# Redesigning a minibinder against a cyanobacterial PH domain-containing protein

The starting design was a helical minibinder of 74 residues that laid its first two helices against a PH domain-containing protein from Cyanophyceae. All structures and binding effects described here were computed rather than measured.

The target sequence, possibly one domain of the protein: MKNMKNADDYLAWIKSIITLCPEVVNFTILREEAQTDKGLWRYRVILKNGSFLEMFEFFKIESGQVEIIKYSFHWQTENRELIKRWDNAPHHPEIATYPHYVHDGAEDVVSPYLPVDIEEIFKQVRSLIL

The starting binder: DLAKTIFNKAKIFVKEMKSESAIKSLVKALVKFFLKQPPEELKKAKELAEKKKNSKDPTERKLAKAALKAFKEQ

Modelled complex:
């Protein structure tokens, strides 16, 4: 996991990753909160193909290590139709990767998925936009 | 040109962020990005940073110098 002194450093890292992603047109800060050792962020990211991601993390920092407690990465068409949503809300105890899962193409299509972070999300988005 | 695009994005970010710590985070992300690219793109990025270290724009100079230092430390 990433070595970060405090929440502000992690948020700067997250915004840097978004900013430097070639597929990103811009992003909007919907919510951002930082304390010394924890925080949360929710950003809306517009992609070159007109689709967008609404991304959220609640995180803690312990001994310089970032621990992602909760995340939601919601990828939608420009008309707000679900493409994929990676999530770890504890709604699907039947899934082998519980609490981690992905909604794929429809809200009721839930599949196992290993934990993801923002870098993996952009990797997935980049490969699927091709 | 990928290197020019990424450096322009980074410049905008640096102008918005006031913290030296935040600028360090950006430079780390920028170097990580180019280390994942084909060698020719990394070479272009280093060459662009060499040009920009003497730029009339103080933001470009700061970013370029930090990037070059970070590239060398890799």
């Amino acid at each position: 996991m990433k070595n970060m002194k405090n929440a502000d450093d992690y948020l700067a890292w997250i915004k840097s990753i978004i900013t430097l992603c070639p597929e990103v047109v811009n992003f909007t800060i919907l919510r951002e909160e930082a304390q010394t050792d924890k925080g949360l962020w929710r950003y809306r990211v517009i992609l070159k193909n007109g689709s967008f991601l609404e991304m959220f993390e609640f995180f803690k920092i312990e001994s310089g290590q970032v621990e992602i407690i909760k995340y939601s990465f919601h990828w939608q068409t420009e008309n707000r139709e679900l493409i994929k949503r990676w999530d770890n809300a504890p709604h699907h105890p039947e899934i082998a990767t519980y609490p981690h899962y992905v909604h794929d193409g429809a809200e009721d299509v839930v599949s196992p998925y290993l934990p993801v972070d923002i870098e993996e999300i952009f990797k997935q988005v980049r490969s699927l936009i091709l | 040109d990928l290197a020019k695009t990424i450096f322009n994005k980074a410049k905008i970010f640096v102008k918005e962020m006031k913290s030296e710590s935040a600028i360090k985070s950006l430079v780390k992300a920028l170097v990580k990005f180019f280390l994942k690219q084909p060698p020719e793109e990394l070479k272009k990025a280093k060459e662009l940073a060499e040009k920009k270290k003497n730029s009339k724009d103080p933001t470009e100079r700061k970013l370029a110098k930090a990037a070059l230092k970070a590239f060398k430390e890799q």

On the binder's first helix, Ile6, Lys9 and Phe13 covered the target's Lys15, Ser16, Thr19 and Leu20, with Lys9 also hydrogen bonding to the target backbone. The second helix rested on target Ala12, Trp13, Ser16, Leu20 and Pro22, adding hydrogen bonds to Asp9 and Ser16 and salt bridges to Glu119.

## Leucine in place of Phe13

Predicted binding worsened with leucine in place of the binder's Phe13. The ring had lain against target Lys15, Ser16 and Thr19, whereas leucine met Lys15 and Phe27 in a shifted pose. The second helix lost its hydrogen bonds to target Asp9 and Ser16, which may have outweighed the new packing.

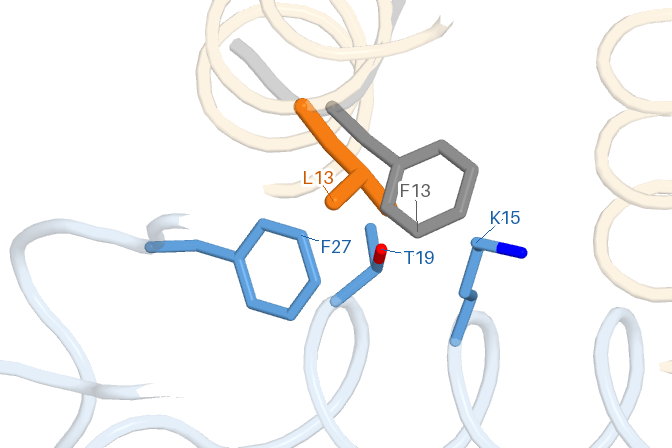
Leucine (orange) in place of Phe13 (gray, overlaid on the new pose), with target Lys15, Thr19 and Phe27 in blue. Here and below, any dashes link polar atoms that lie close in one sampled model; the text goes by what most predictions agree on, which may be fewer bonds.

## Alanine in place of Ser25

This candidate put alanine in place of Ser25 on the second helix, and predicted affinity improved. Both residues sat against target Ala12. Alanine favors helices and has no hydroxyl to bury, so it probably suited that nonpolar contact better. The change was carried forward.

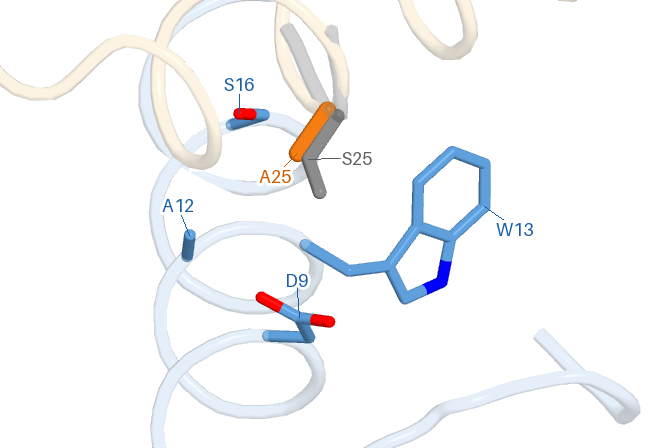
Alanine in place of Ser25, with target Asp9, Ala12, Trp13 and Ser16.

## Tyrosine in place of Phe33

The modelled interface was less stable with tyrosine in place of Phe33 than in the best design so far. Either ring reached from the second helix to target Pro22, so the contacts leave the loss unexplained.

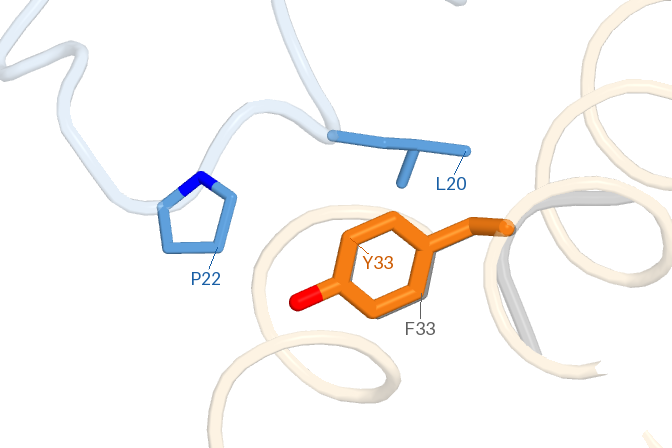
Tyrosine in place of Phe33, with target Leu20 and Pro22.

## Glutamate in place of Ala22

Computed binding improved greatly with glutamate in place of Ala22, on the second helix. Alanine had only grazed target Ala12 and Ser16. Glutamate sat near target Asp8 and Glu32, whose negative charges would ordinarily repel it.

The likelier source of the gain was a shift in pose. Binder Lys9 and Ile12 reached target Phe27, although Lys9 lost its hydrogen bond to the backbone of target Thr19. Binder Phe13 left target Ser16 and Thr19 for a largely hydrophobic pocket formed by Lys15, Ile18, Phe27, Ile29 and Tyr43. This candidate, carrying Ala25 and Glu22, became the best design so far.

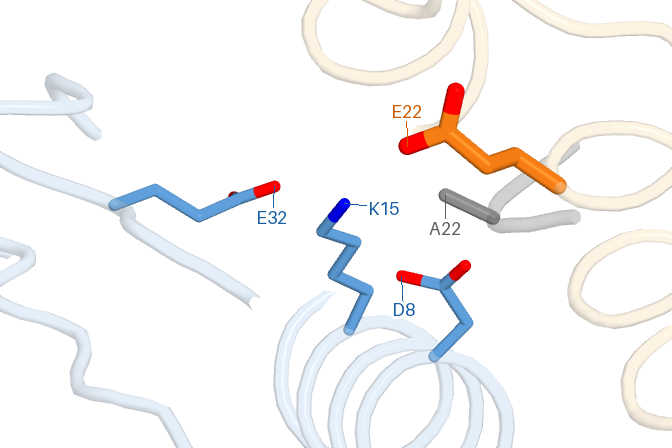
Glutamate in place of Ala22, old binder overlaid on the new pose, with target Asp8, Lys15 and Glu32.

## Tryptophan in place of Phe13

Next came tryptophan in place of Phe13, and expected affinity held about level. The larger ring kept the same pocket partners and added a hydrogen bond to target Thr19. The pocket apparently tolerated the bulk without rewarding it, so phenylalanine stayed.

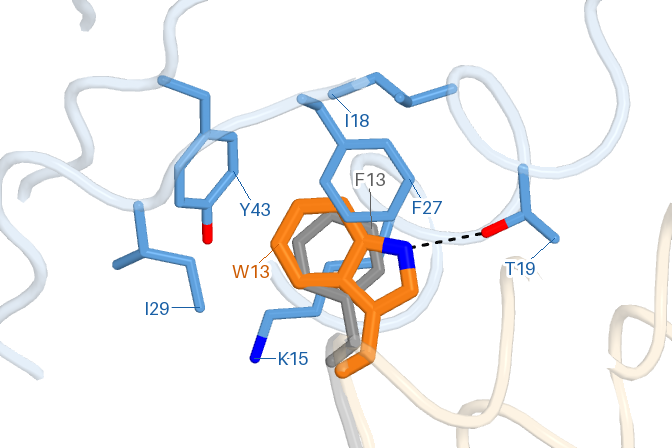
Tryptophan in place of Phe13, with target Lys15, Ile18, Thr19, Phe27, Ile29 and Tyr43.

## Phenylalanine in place of Leu30

The interface was predicted to be far less stable with phenylalanine in place of Leu30. Both side chains extended from the second helix to target Ser16, Thr19 and Leu20. Unchanged partners do not explain the drop, though a flat, rigid ring may have fitted them less well than branched leucine.

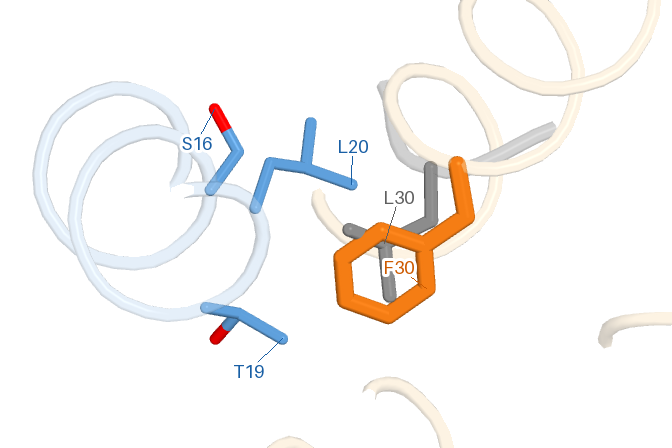
Phenylalanine in place of Leu30, with target Ser16, Thr19 and Leu20.

## Proline in place of Phe13

Modelled binding weakened with proline in place of Phe13. Proline still touched target Lys15 and Phe27 but fell short of Ile18, Ile29 and Tyr43. Besides leaving the pocket emptier, it may have strained the first helix, since proline cannot donate a backbone hydrogen bond.

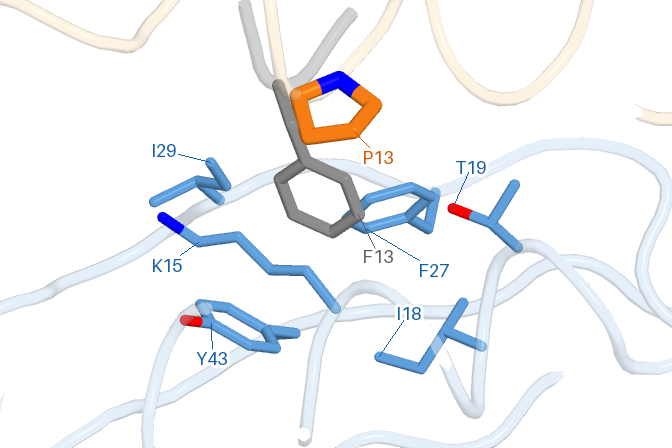
Proline in place of Phe13, with target Lys15, Ile18, Thr19, Phe27, Ile29 and Tyr43.

## Methionine in place of Ile6

Another candidate had methionine in place of Ile6, on the first helix. Predicted affinity fell sharply. Contact with target Leu20 survived, but the pose moved: binder Lys9 and Ile12 left target Phe27, and binder Phe13 left target Lys15. The longer, more flexible side chain may have positioned the helix less well.

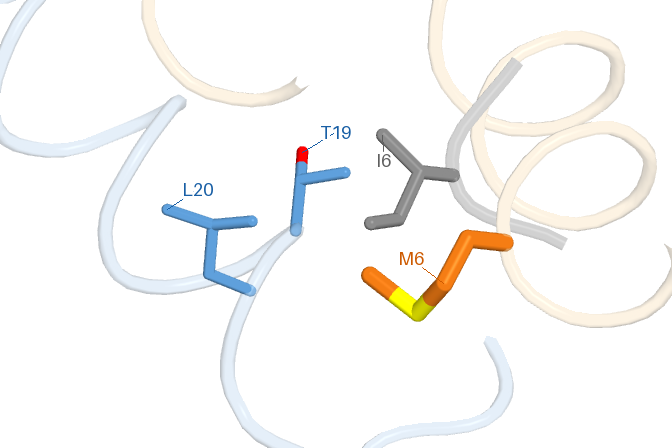
Methionine in place of Ile6, with target Thr19 and Leu20.

## Asparagine in place of Phe13

The computed interface was much less stable with asparagine in place of Phe13. Asparagine hydrogen bonded to target Thr19 but kept only Phe27 among the pocket residues. Binder Glu16 gained a hydrogen bond to the backbone of target Ile29, and binder Glu22 a salt bridge to target Lys15. These polar contacts apparently could not replace a buried ring.

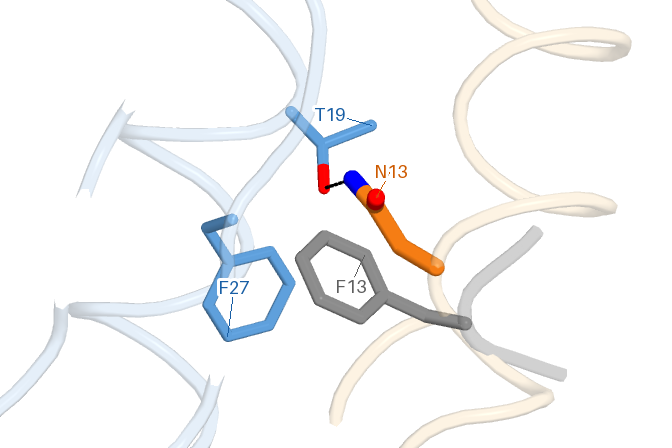
Asparagine in place of Phe13, old binder overlaid on the new pose, with target Thr19 and Phe27.

## Tyrosine in place of Leu30

Predicted binding worsened greatly with tyrosine in place of Leu30. Where leucine had nestled against target Ser16, Thr19 and Leu20, tyrosine only brushed Leu20, and binder Met17 and Leu26 came away from target Lys15. The long, polar-tipped ring probably could not settle into leucine's space.

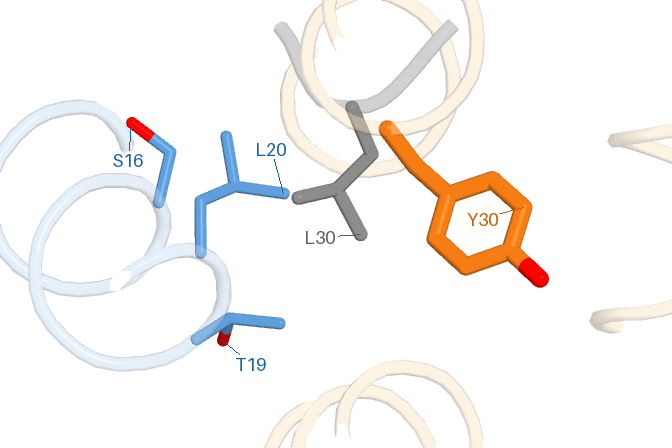
Tyrosine in place of Leu30, with target Ser16, Thr19 and Leu20.

## Arginine in place of Lys44

With arginine in place of Lys44, computed affinity was essentially maintained. This position on the binder's third helix made no lasting contact with the target in either form, and the charge was the same. The change was not kept.

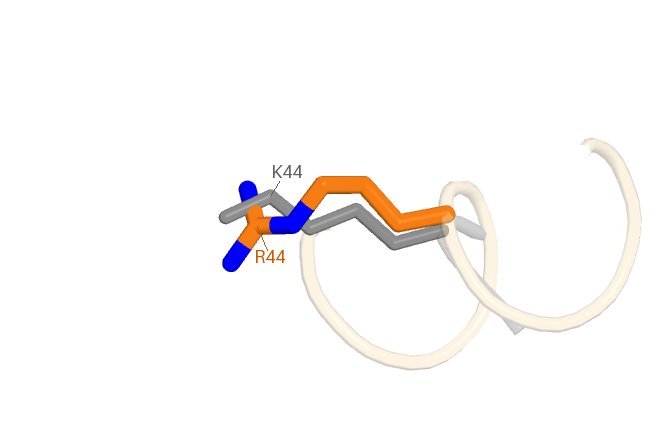
Arginine in place of Lys44, with no target residue near enough to show.

## Alanine in place of Leu30

The modelled interface became far less stable with alanine in place of Leu30. Its methyl group lost target Ser16 and Thr19 and scarcely reached Leu20. The binder also shifted, taking its Lys9 and Ile12 off target Phe27, which suggests that leucine had helped support the whole pose.

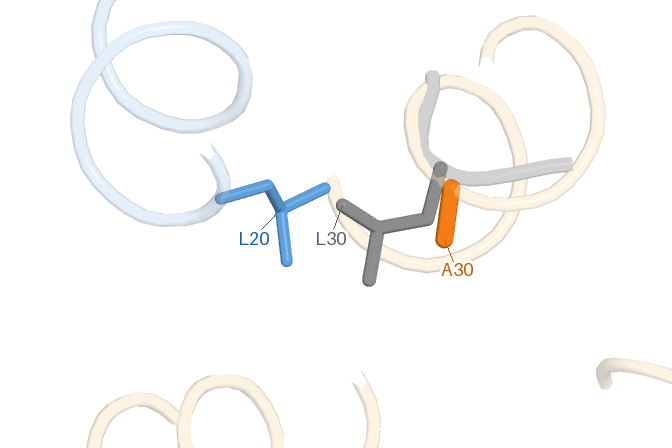
Alanine in place of Leu30, old binder overlaid on the new pose, with target Leu20.

## Arginine in place of Leu30

Expected binding dropped steeply with arginine in place of Leu30. Leucine's packing against target Ser16, Thr19 and Leu20 vanished, and arginine found no consistent partner. This uncharged patch probably offered nothing to offset the cost of burying a charge.

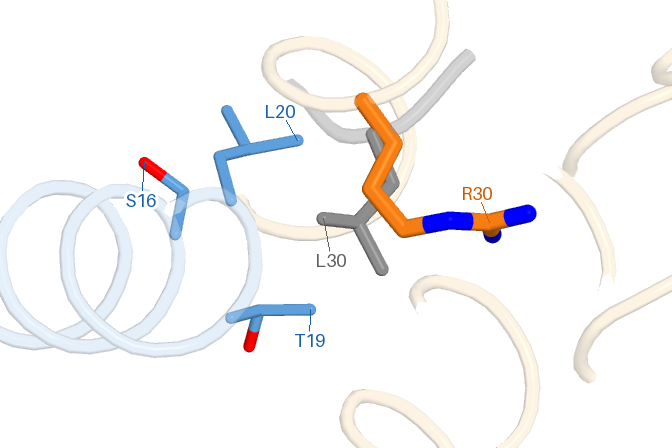
Arginine in place of Leu30, with target Ser16, Thr19 and Leu20.

## Leucine in place of Glu22

This candidate carried leucine in place of Glu22, and predicted affinity was far lower. Glutamate had sat near target Asp8 and Glu32, while leucine settled on Ala12. The pose moved, separating binder Lys9 and Ile12 from target Phe27, and binder Phe13 from target Ile18. Glutamate may therefore have helped indirectly, favoring a pose that neither alanine nor leucine supported.

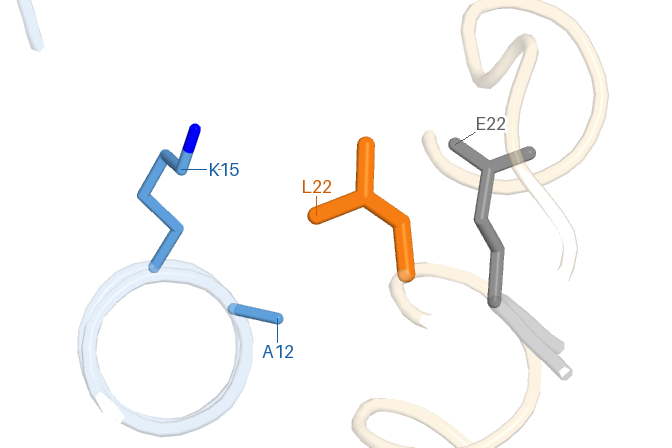
Leucine in place of Glu22, old binder overlaid on the new pose, with target Ala12 and Lys15.

## Leucine in place of Phe13, alongside Glu22 and Ala25

The interface was predicted to be less stable with leucine in place of Phe13, now in the design carrying Glu22 and Ala25. Leucine retained target Lys15 and Phe27 but lost Ile18, Ile29 and Tyr43. Being hydrophobic was seemingly not enough without an aromatic ring's reach.

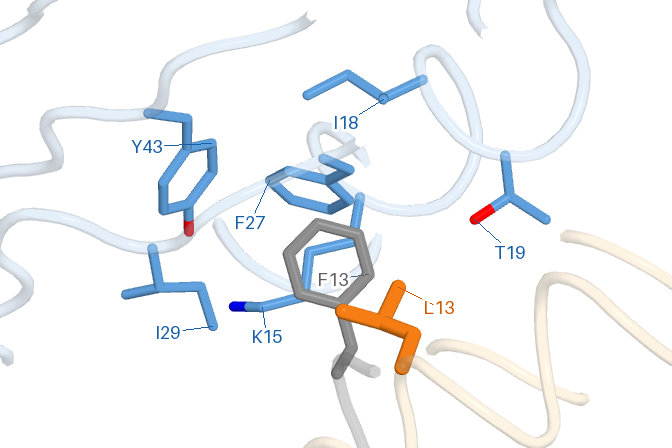
Leucine in place of Phe13, with target Lys15, Ile18, Thr19, Phe27, Ile29 and Tyr43.

## Leucine in place of Ile6

Computed binding was much worse with leucine in place of Ile6. Leucine kept target Leu20 and added Thr19, so the contacts do not account for the result. Since methionine also fared poorly, isoleucine's branch next to the backbone may matter here.

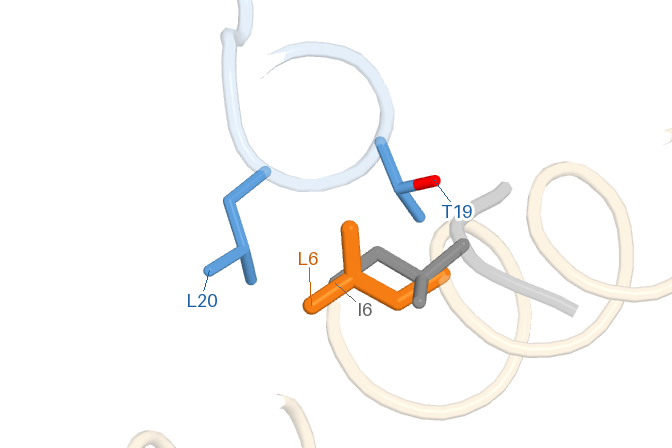
Leucine in place of Ile6, with target Thr19 and Leu20.

## Glutamate in place of Leu26

The second helix received glutamate in place of Leu26, and modelled affinity declined. Leucine had rested on target Lys15 and Ser16. Glutamate kept Lys15 and hydrogen bonded to target Thr19 and the Ser16 backbone, while binder Met17 lost its contact with target Lys15. Drawing a carboxylate out of water may have cost more than those bonds returned.

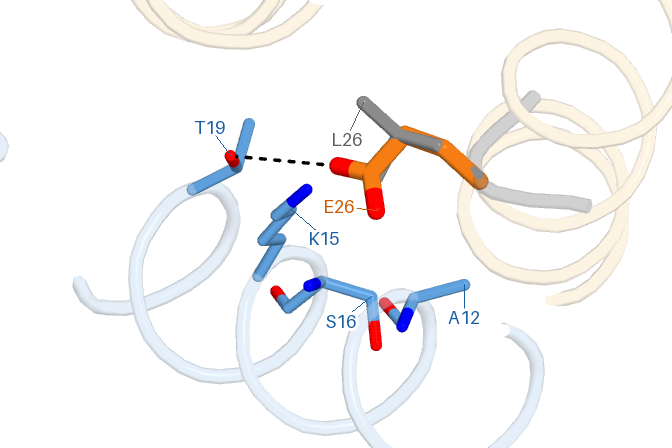
Glutamate in place of Leu26, with target Ala12, Lys15, Ser16 and Thr19.

## Histidine in place of Ile12

The predicted interface was about as stable as before with histidine in place of Ile12. Both residues leaned from the first helix onto target Phe27, suggesting some tolerance there. New contacts elsewhere, including a hydrogen bond from binder Ser19 to target Asp8, brought no clear benefit, and isoleucine stayed.

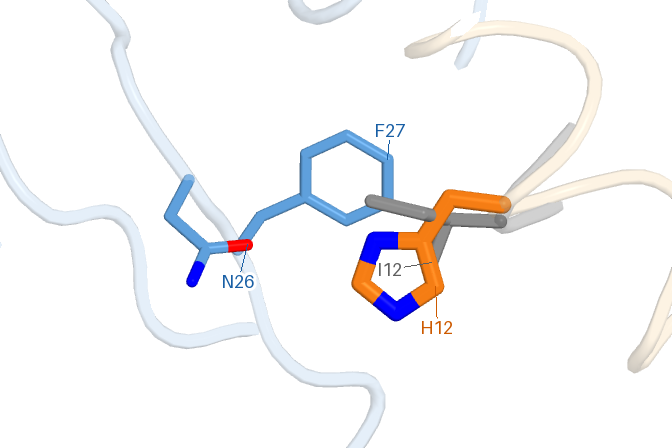
Histidine in place of Ile12, with target Asn26 and Phe27.

## The resulting design

The best design overall combined alanine in place of Ser25 with glutamate in place of Ala22. It was predicted to bind far better than the start, with a confidently modelled interface.

Its sequence: DLAKTIFNKAKIFVKEMKSESEIKALVKALVKFFLKQPPEELKKAKELAEKKKNSKDPTERKLAKAALKAFKEQ

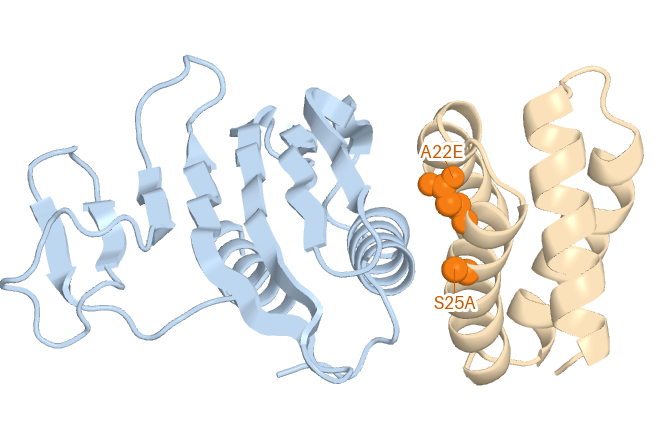
The whole complex, with the target pale blue, the binder pale orange and the binder's Glu22 and Ala25 side chains as orange spheres.

## What this target wants from a binder

The predictions favor an aromatic ring at binder position 13, filling the pocket of target Lys15, Ile18, Phe27, Ile29 and Tyr43. Phenylalanine and tryptophan both served. Along the target helix from Lys15 to Leu20, they favor the binder's Ile6, Leu26 and Leu30, with Phe33 preferred to tyrosine. Binder Lys9 supplies hydrogen bonds to the backbone of target Cys21 and Val24, while position 12 can meet target Phe27 with isoleucine or histidine.

They also favor alanine over serine at binder position 25, and glutamate at 22, probably for the pose it encourages despite nearby like charges. They argue against shrinking residue 13, trading nonpolar packing for hydrogen bonds, or altering Ile6 and Leu30, where even hydrophobic replacements carried a large predicted cost.